Side-chain swaps in a minibinder for a Psychrosphaera acetyltransferase

The starting design is a 63-residue minibinder that lays its third strand and its helix against a GNAT family N-acetyltransferase from Psychrosphaera. All structures and outcomes here are computed predictions, not laboratory measurements.

Target: MSSESIAWQIQPFSSLTARQLHDMLKVRSDVFVVEQNCVYSDIDGLDVLPGVFHVFGYAGEQLVGTCRILAPGLVYEQCSAIGRVVIDEAFRGQKKAYEMMKFALQQTNDLWPNSICKISAQEHLQNFYQSLGFSTCSDMYLEDGIPHVSMTRPAGLVVQK

Starting design: RRRLYILIVYNLRSGLLRIYIYDDDGGQRTYIASDPEDIRMFLKIAERKRRRYDSTTEFEIEV

In silico complex, binder last:
Amino acid sequence: MSSESIAWQIQPFSSLTARQLHDMLKVRSDVFVVEQNCVYSDIDGLDVLPGVFHVFGYAGEQLVGTCRILAPGLVYEQCSAIGRVVIDEAFRGQKKAYEMMKFALQQTNDLWPNSICKISAQEHLQNFYQSLGFSTCSDMYLEDGIPHVSMTRPAGLVVQK
Amino acid sequence: RRRLYILIVYNLRSGLLRIYIYDDDGGQRTYIASDPEDIRMFLKIAERKRRRYDSTTEFEIEV
């Protein structure tokens, strides 16, 4: 494998090393709290629950990005969810968020093939998520002061390569 | 039809399961779990892929 390719992996909280947990929380804090200047409780208690899986992308040993996928019923009654989508600053502009979301969506299809996937997306990212098969299903609302919309993706929709 | 190479590694000391799936397009995916329920879920996913695709599967036990 070339050093340019990303190794994508998925694991529940119980399998995280301390280093993985630290690196995950660091990139989330650096991006969501510091960079986006939004004070909120990023660590919300969901990371440790059964049915929650963490996605990591590695370039060598360096964490490129992370997100979490959540079983149906944990956030939305009948939908799986994806959240905490973040790419480390050093890797932006290289389509890594698209790669990560494709991997994550393949995992939601494998884990919960009969469930719609639902997200709360920042409004300015609608076109990005639409390109992945999401459709807006709400009016705009504020979440921690930032404009958001809800979006859904059909159960089992094939992830385009 | 896409070909897969699936490597399943179980560590006896830690109880950690790793499933590596490589495709002929150069993609690599890794599933990691230690709780029995998560292991069962990931093994089911690997078995479905083994049955659906032309695949080679190898198993390793680590101590």

The binder's third strand pairs backbone to backbone with the target's strand at Trp8 and Ile10. The binder's helix covers the target's Pro12, Phe53, Asp110 and Leu111. Each variant is made from the best design so far, called the template, and compared with it. All swaps are in the binder.

Variant 1 combines I32N, D35P, D38S and R48E. Ile32 pairs with the target's Ile10 and touches Gln11, Asp35 hydrogen-bonds to Ser14, Asp38 rests on Pro12 and Phe53, and Arg48 bonds to the backbone of Asp110. How does it fare?

Result: It ranks far worse, with no reliable placement on the target. Glu48 may repel the target's Asp110, but no one swap can be blamed.

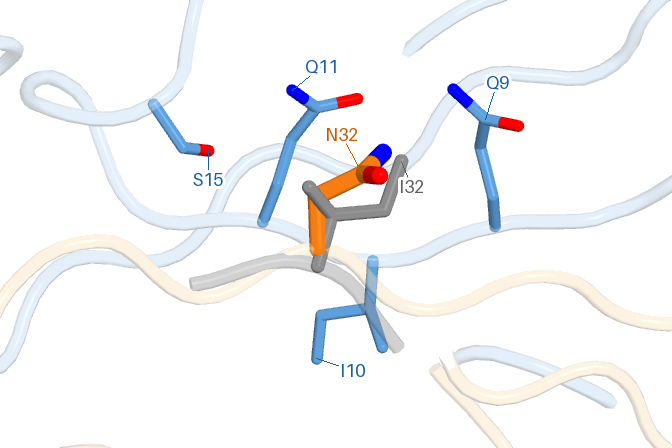
I32N on the template's pose near the target's Ile10 and Gln11, with the old side chain gray, the new one orange and target residues blue. Dashes in these pictures mark polar contacts in a single prediction; a bond that most other predictions lack is treated as absent in the text.

Variant 2 makes Y22V, I32M, S34D and F42M. Tyr22 has no lasting target contact, Ile32 pairs with the target's Ile10, Ser34 grazes Ser14 and Ser15, and Phe42 sits against Ile10 and Phe53. What follows?

Result: The modelled interaction gets much weaker, and the pose is uncertain. Flexible methionines may fit less snugly, though their effect is not isolated.

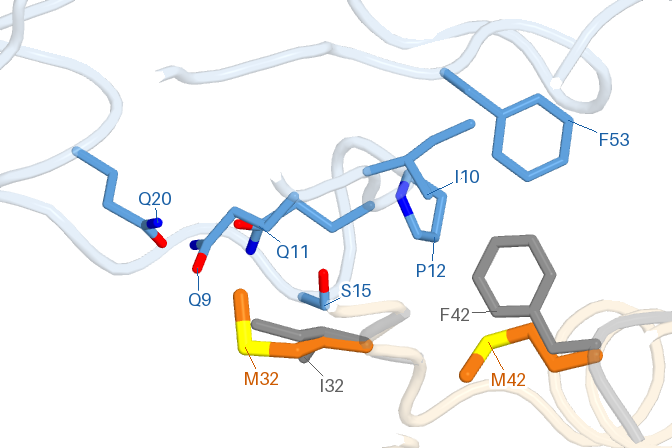
I32M and F42M on the template's pose, near the target's Ile10, Gln11 and Phe53.

Variant 3 is Y31F. Tyr31 lies against the target's Ile10 and Gln107 and hydrogen-bonds to the latter. Does its hydroxyl matter?

Result: Removing it is predicted to diminish binding greatly, leaving no dependable pose. Since the ring remains, the lost hydrogen bond is the likely cause.

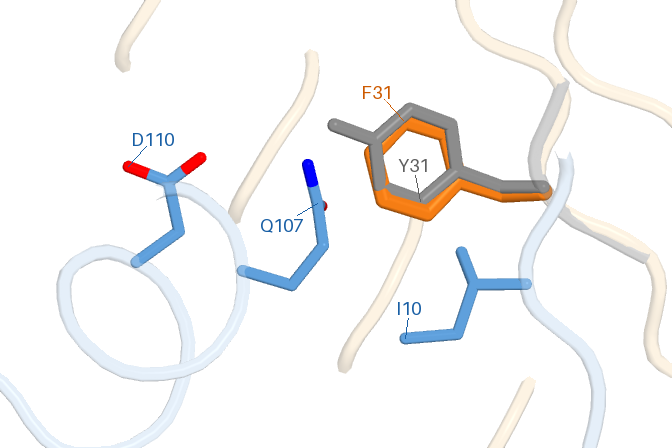
Y31F on the template's pose, beside the target's Ile10 and Gln107.

Variant 4 brings Q28F, S34N, D38L and F42M. Gln28 brushes the target's Ala7 and Trp8, and Ser34 brushes Ser14 and Ser15. Asp38 and Phe42 both meet the target's Phe53. How does this set rank?

Result: It ranks far worse and has no settled position. Altering two neighbours of the target's Phe53 could be costly, but the swaps cannot be separated.

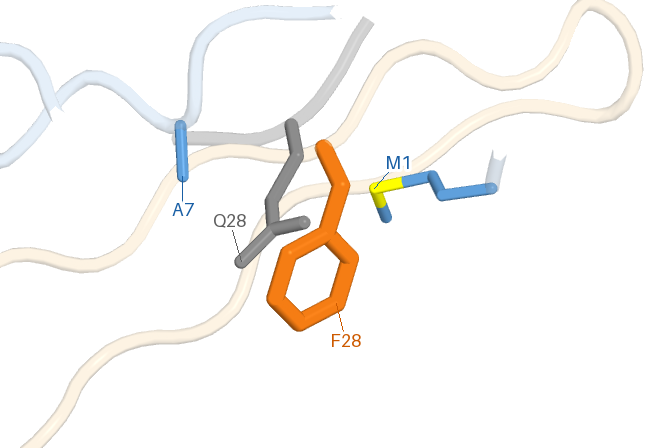
Q28F on the template's pose, near the target's Met1 and Ala7.

Variant 5 carries L16M, D25E, D35K and D38N. Leu16 skims the target's Ser15, Asp25 forms a salt bridge with Lys161, Asp35 bonds to Ser14, and Asp38 touches Pro12 and Phe53. What happens?

Result: Predicted binding falls sharply, with no trustworthy pose. The charge reversal at binder position 35 is one suspect among several.

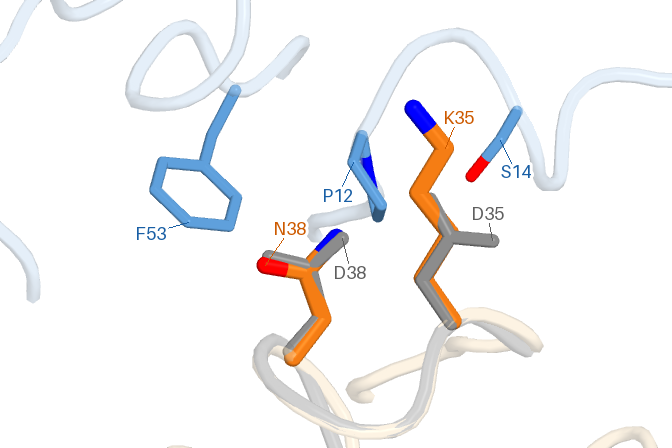
D38N and D35K on the template's pose, near the target's Pro12, Ser14 and Phe53.

Variant 6 is I45W. In the binder's helix, Ile45 nestles against the target's Asp110 and Leu111. What does a larger side chain do?

Result: The modelled interaction becomes far weaker and its geometry unclear. Tryptophan is probably too bulky where the two helices meet.

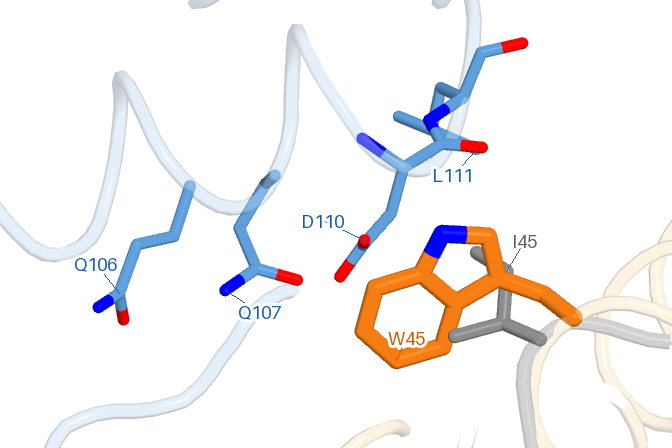
I45W on the template's pose, facing the target's Asp110 and Leu111.

Variant 7 is D35T, replacing the loop aspartate that hydrogen-bonds to the target's Ser14. How does threonine compare?

Result: It ranks far worse, without a convincing pose. Threonine can also hydrogen-bond, but its branched, neutral side chain may change the loop's shape or its reach toward the target.

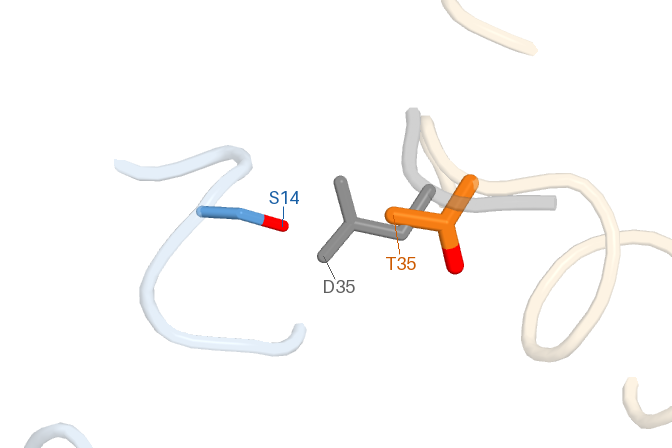
D35T beside the target's Ser14.

Variant 8 joins Y22K, D25N, D38E and I45A. Tyr22 makes no regular target contact, Asp25 pairs with the target's Lys161, Asp38 meets Pro12 and Phe53, and Ile45 meets Asp110 and Leu111. What is the effect?

Result: The set is predicted to diminish binding severely, and its placement is unresolved. Ala45 may leave a gap and Asn25 cannot form a salt bridge, but neither is tested alone.

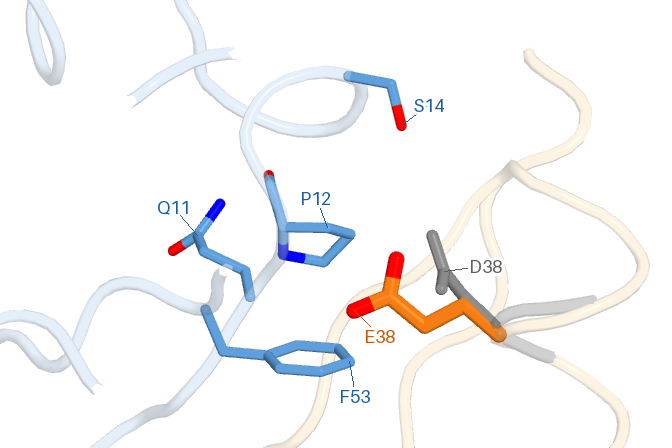
D38E on the template's pose, near the target's Pro12 and Phe53.

Variant 9 is R29K. Arg29, on the pairing strand, leans on the target's Phe103. Are the two positive side chains interchangeable?

Result: Lysine ranks far worse and yields no reliable pose. Arginine's flat tip may cover the aromatic ring in a way that lysine's small charged end cannot.

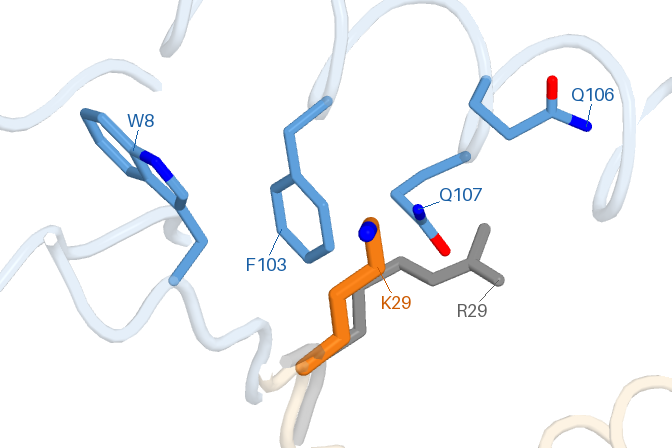
R29K near the target's Trp8 and Phe103.

Variant 10, Y31K, puts a flexible, charged chain in place of the tyrosine touching the target's Ile10 and Gln107. How does it do?

Result: The modelled interaction weakens greatly, and the pose is doubtful. Lysine can donate hydrogen bonds but probably cannot replace a ring holding a hydroxyl in position.

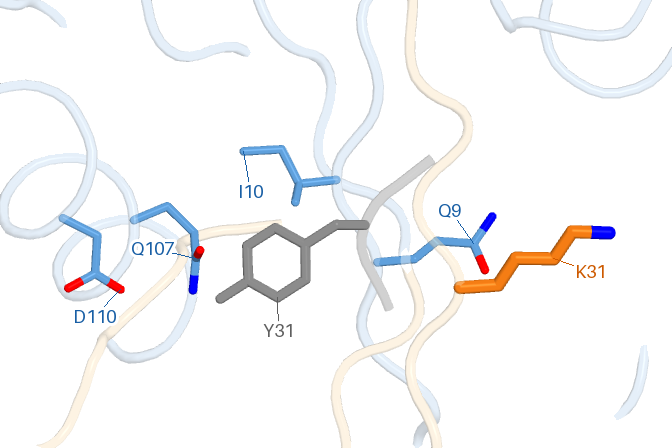
Y31K on the template's pose, near the target's Ile10, Gln107 and Asp110.

Variant 11 is Y31V. Valine generally suits strands, and here it replaces the same tyrosine against the target's Ile10 and Gln107. Where does it rank?

Result: It ranks far worse, again without a secure placement. Valine lacks both reach and a hydroxyl, so this site appears to need the whole tyrosine.

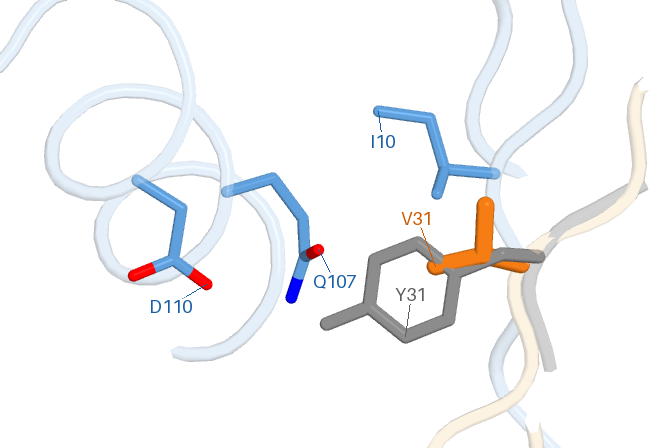
Y31V beside the target's Ile10 and Gln107.

Variant 12 is R29M, which removes the charge from the side chain resting on the target's Phe103. What changes?

Result: The swap is predicted to boost binding, and this variant becomes the template. Met29 keeps the contact with the target's Phe103, and the binder's Gln28 now settles against Ala7. A long, nonpolar chain plausibly suits this aromatic surface.

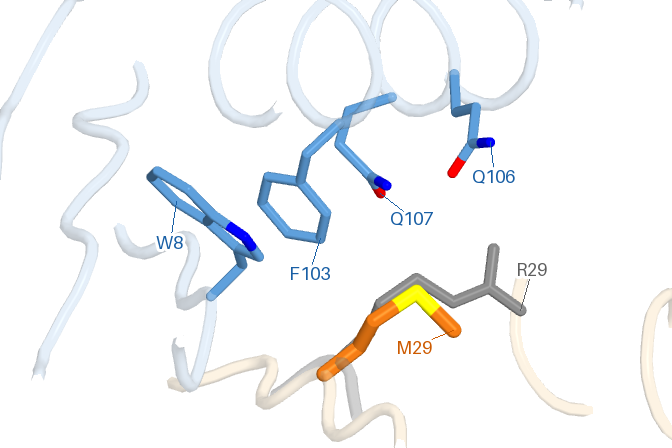
R29M near the target's Trp8 and Phe103.

Variant 13 makes M29F, T30L, Y31K and A33I. Met29 touches the target's Phe103, Thr30 pairs with Trp8 and Ile10 and touches Gln9, Tyr31 meets Ile10 and Gln107, and Ala33 meets Pro12. How does the rewritten strand fare?

Result: The modelled interaction is much weaker, with no clear pose. Y31K was damaging alone and could explain this, so little is learned about Phe29.

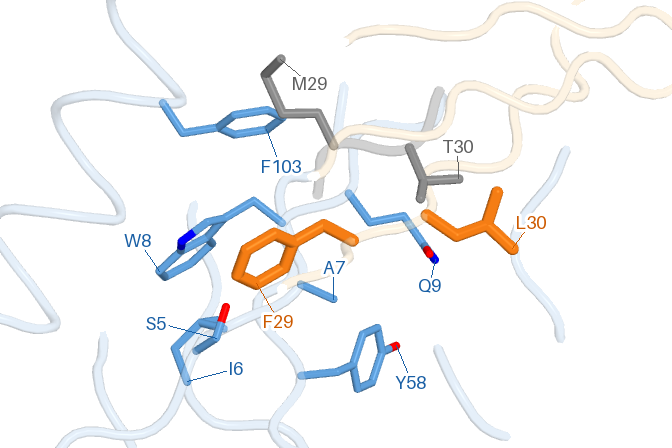
T30L and M29F on the template's pose, near the target's Trp8, Gln9 and Phe103.

Variant 14 is L16N. Leu16, on the binder's second strand, only grazes the target's Ser15. Does a polar side chain make a difference?

Result: It ranks worse, and Asn16 makes no lasting target contact. So faint a contact hardly explains the drop; asparagine may support the binder's strand less well.

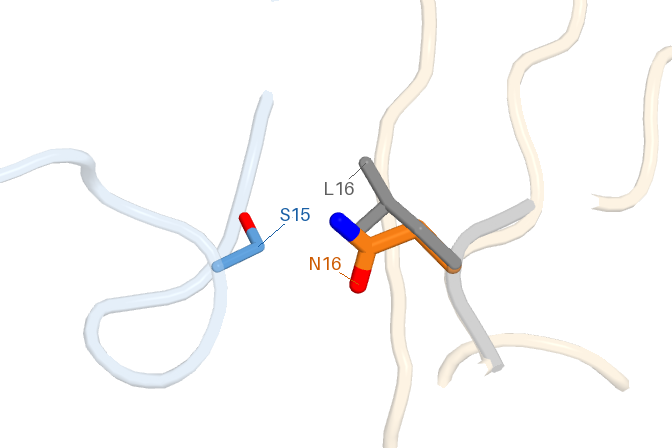
L16N near the target's Ser15.

Variant 15 is S34N alone. Ser34, in the loop after the pairing strand, lightly touches the target's Ser14. What does an amide do here?

Result: The modelled interaction gets stronger, making this the new template. Asn34 hydrogen-bonds to both the backbone and side chain of the target's Ser14 and rests against Ser14 and Ser15. That apparently outweighs the loss of the bond from the binder's Asp35 to Ser14. Variant 4 also contained S34N, which shows how companions can mask a useful swap.

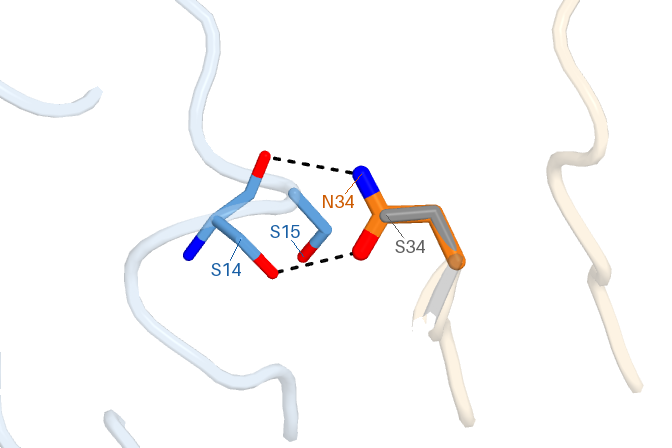
S34N beside the target's Ser14 and Ser15.

Variant 16 combines Q28R, M29Y, K49R and R52E. In the template, Gln28 touches the target's Ala7 and pairs with Trp8, Met29 touches Phe103, and Lys49 forms a salt bridge with Asp110. Arg52 has no regular target contact. How does the set compare?

Result: It ranks better, and all four swaps enter the template. Arg28 keeps the old contacts and adds a hydrogen bond to the backbone of the target's Ser5, while Tyr29 covers Trp8 as well as Phe103. Arg49 retains the salt bridge to the target's Asp110, and the binder's Arg48 now forms one too. Glu52 stays out of steady contact. Broader aromatic packing and extra polar contacts may both help, but the credit cannot be divided.

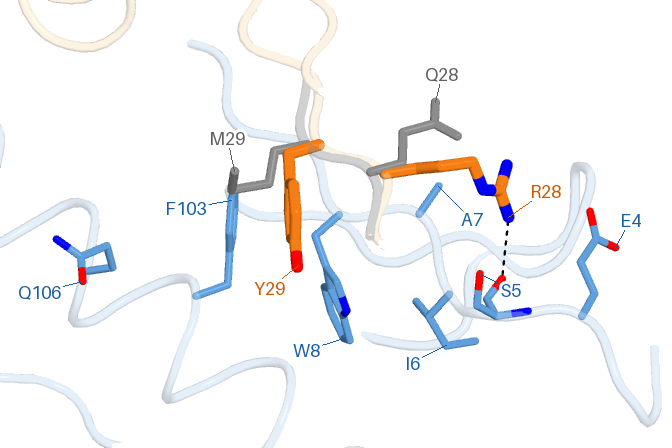
Q28R and M29Y near the target's Ser5, Ala7, Trp8 and Phe103.

Variant 17 is Y29L, putting leucine where tyrosine spans the target's Trp8 and Phe103. What comes of it?

Result: Leucine is predicted to diminish binding greatly. It only brushes the target's Trp8 and Gln9, and the binder's Thr30 meets Phe103 instead. The binder's Arg28 and Thr30 lose their backbone bonds to Trp8, and Arg28 also loses Ser5. Being nonpolar seems insufficient: leucine may lack the reach of methionine or tyrosine, letting the strand shift.

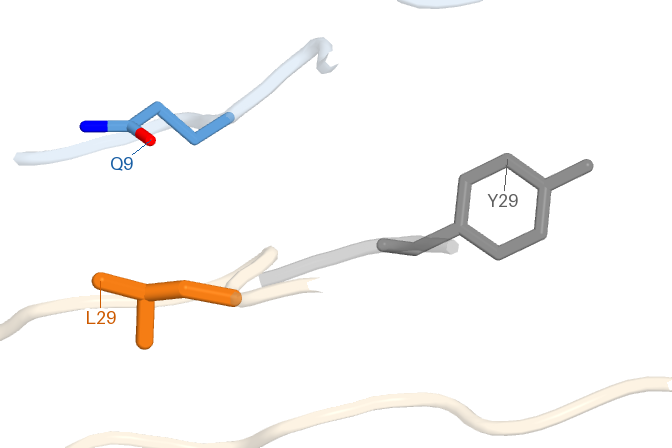
Y29L near the target's Gln9, with the old binder laid onto the new pose.

Variant 18 is L7R. Leu7 lies on the binder's first strand and has no steady contact with the target. Does adding a charge matter?

Result: Predicted binding is about the same, and the template stays. Arg7 also makes no lasting contact, which probably explains the tolerance.

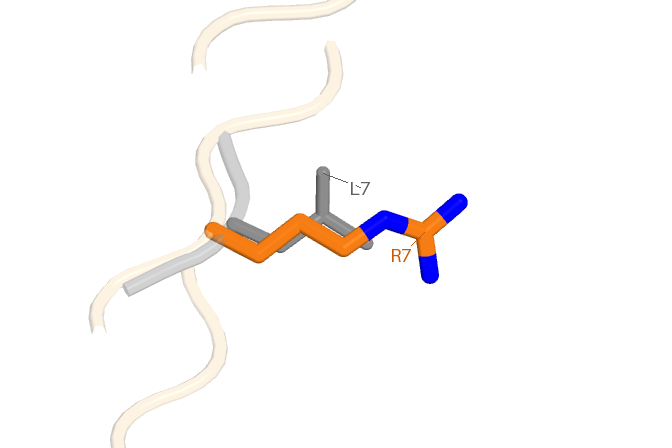
L7R, with no target residue close enough to draw.

Variant 19 is F59V. Phe59, on the binder's fourth strand, does not consistently touch the target. What does shrinking it do?

Result: The ranking hardly moves, and the swap is not kept. Val59 likewise lies outside the interface.

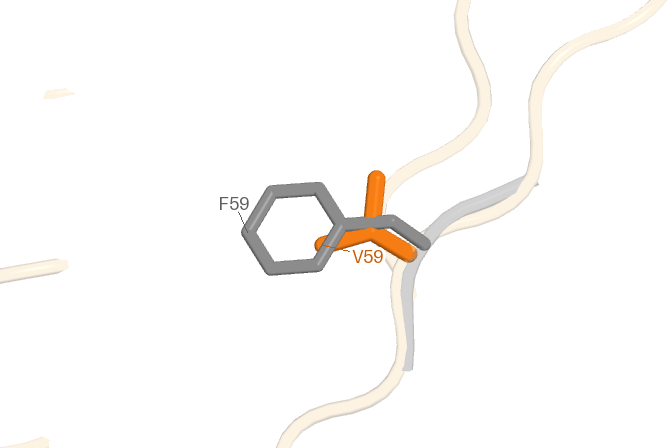
F59V, with no target residue near enough to show.

The best design is variant 16, which differs from the start by Q28R, R29Y, S34N, K49R and R52E. It ranks far better than the starting design, and its interface is predicted with confidence.

Final design: RRRLYILIVYNLRSGLLRIYIYDDDGGRYTYIANDPEDIRMFLKIAERRRREYDSTTEFEIEV

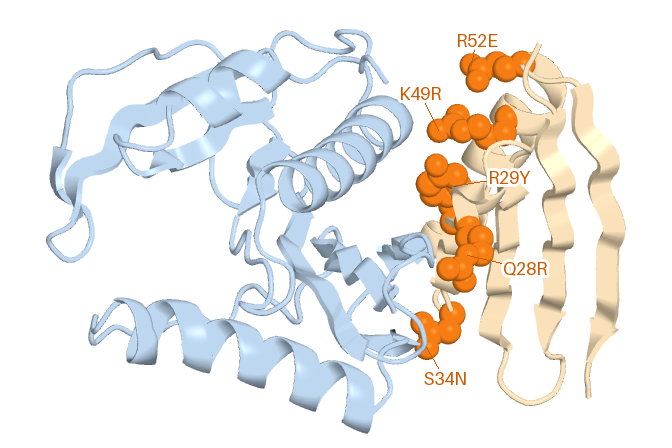
The final complex, with the target pale blue, the binder pale orange and side chains that differ from the start as orange spheres.

The predictions favor a binder whose residues 28 to 32 pair with the target's strand at Trp8 and Ile10. Position 31 wants tyrosine, with its ring on the target's Ile10 and its hydroxyl available to Gln107. Position 29 wants a long nonpolar or aromatic side chain over the target's Phe103: methionine helps alone, and tyrosine serves in the best design. Asparagine at 34 suits the target's Ser14 and Ser15. Along the binder's helix, the favored design keeps Asp38 and Phe42 against the target's Phe53, Met41 and Ile45 against Leu111, and arginines at 48 and 49 facing Asp110, though most of these are not tested singly.

The predictions argue against replacing the binder's Tyr31, and against lysine or leucine at 29, tryptophan at 45, threonine at 35 and asparagine at 16. The swaps at 7 and 59, away from the target, offer no predicted gain.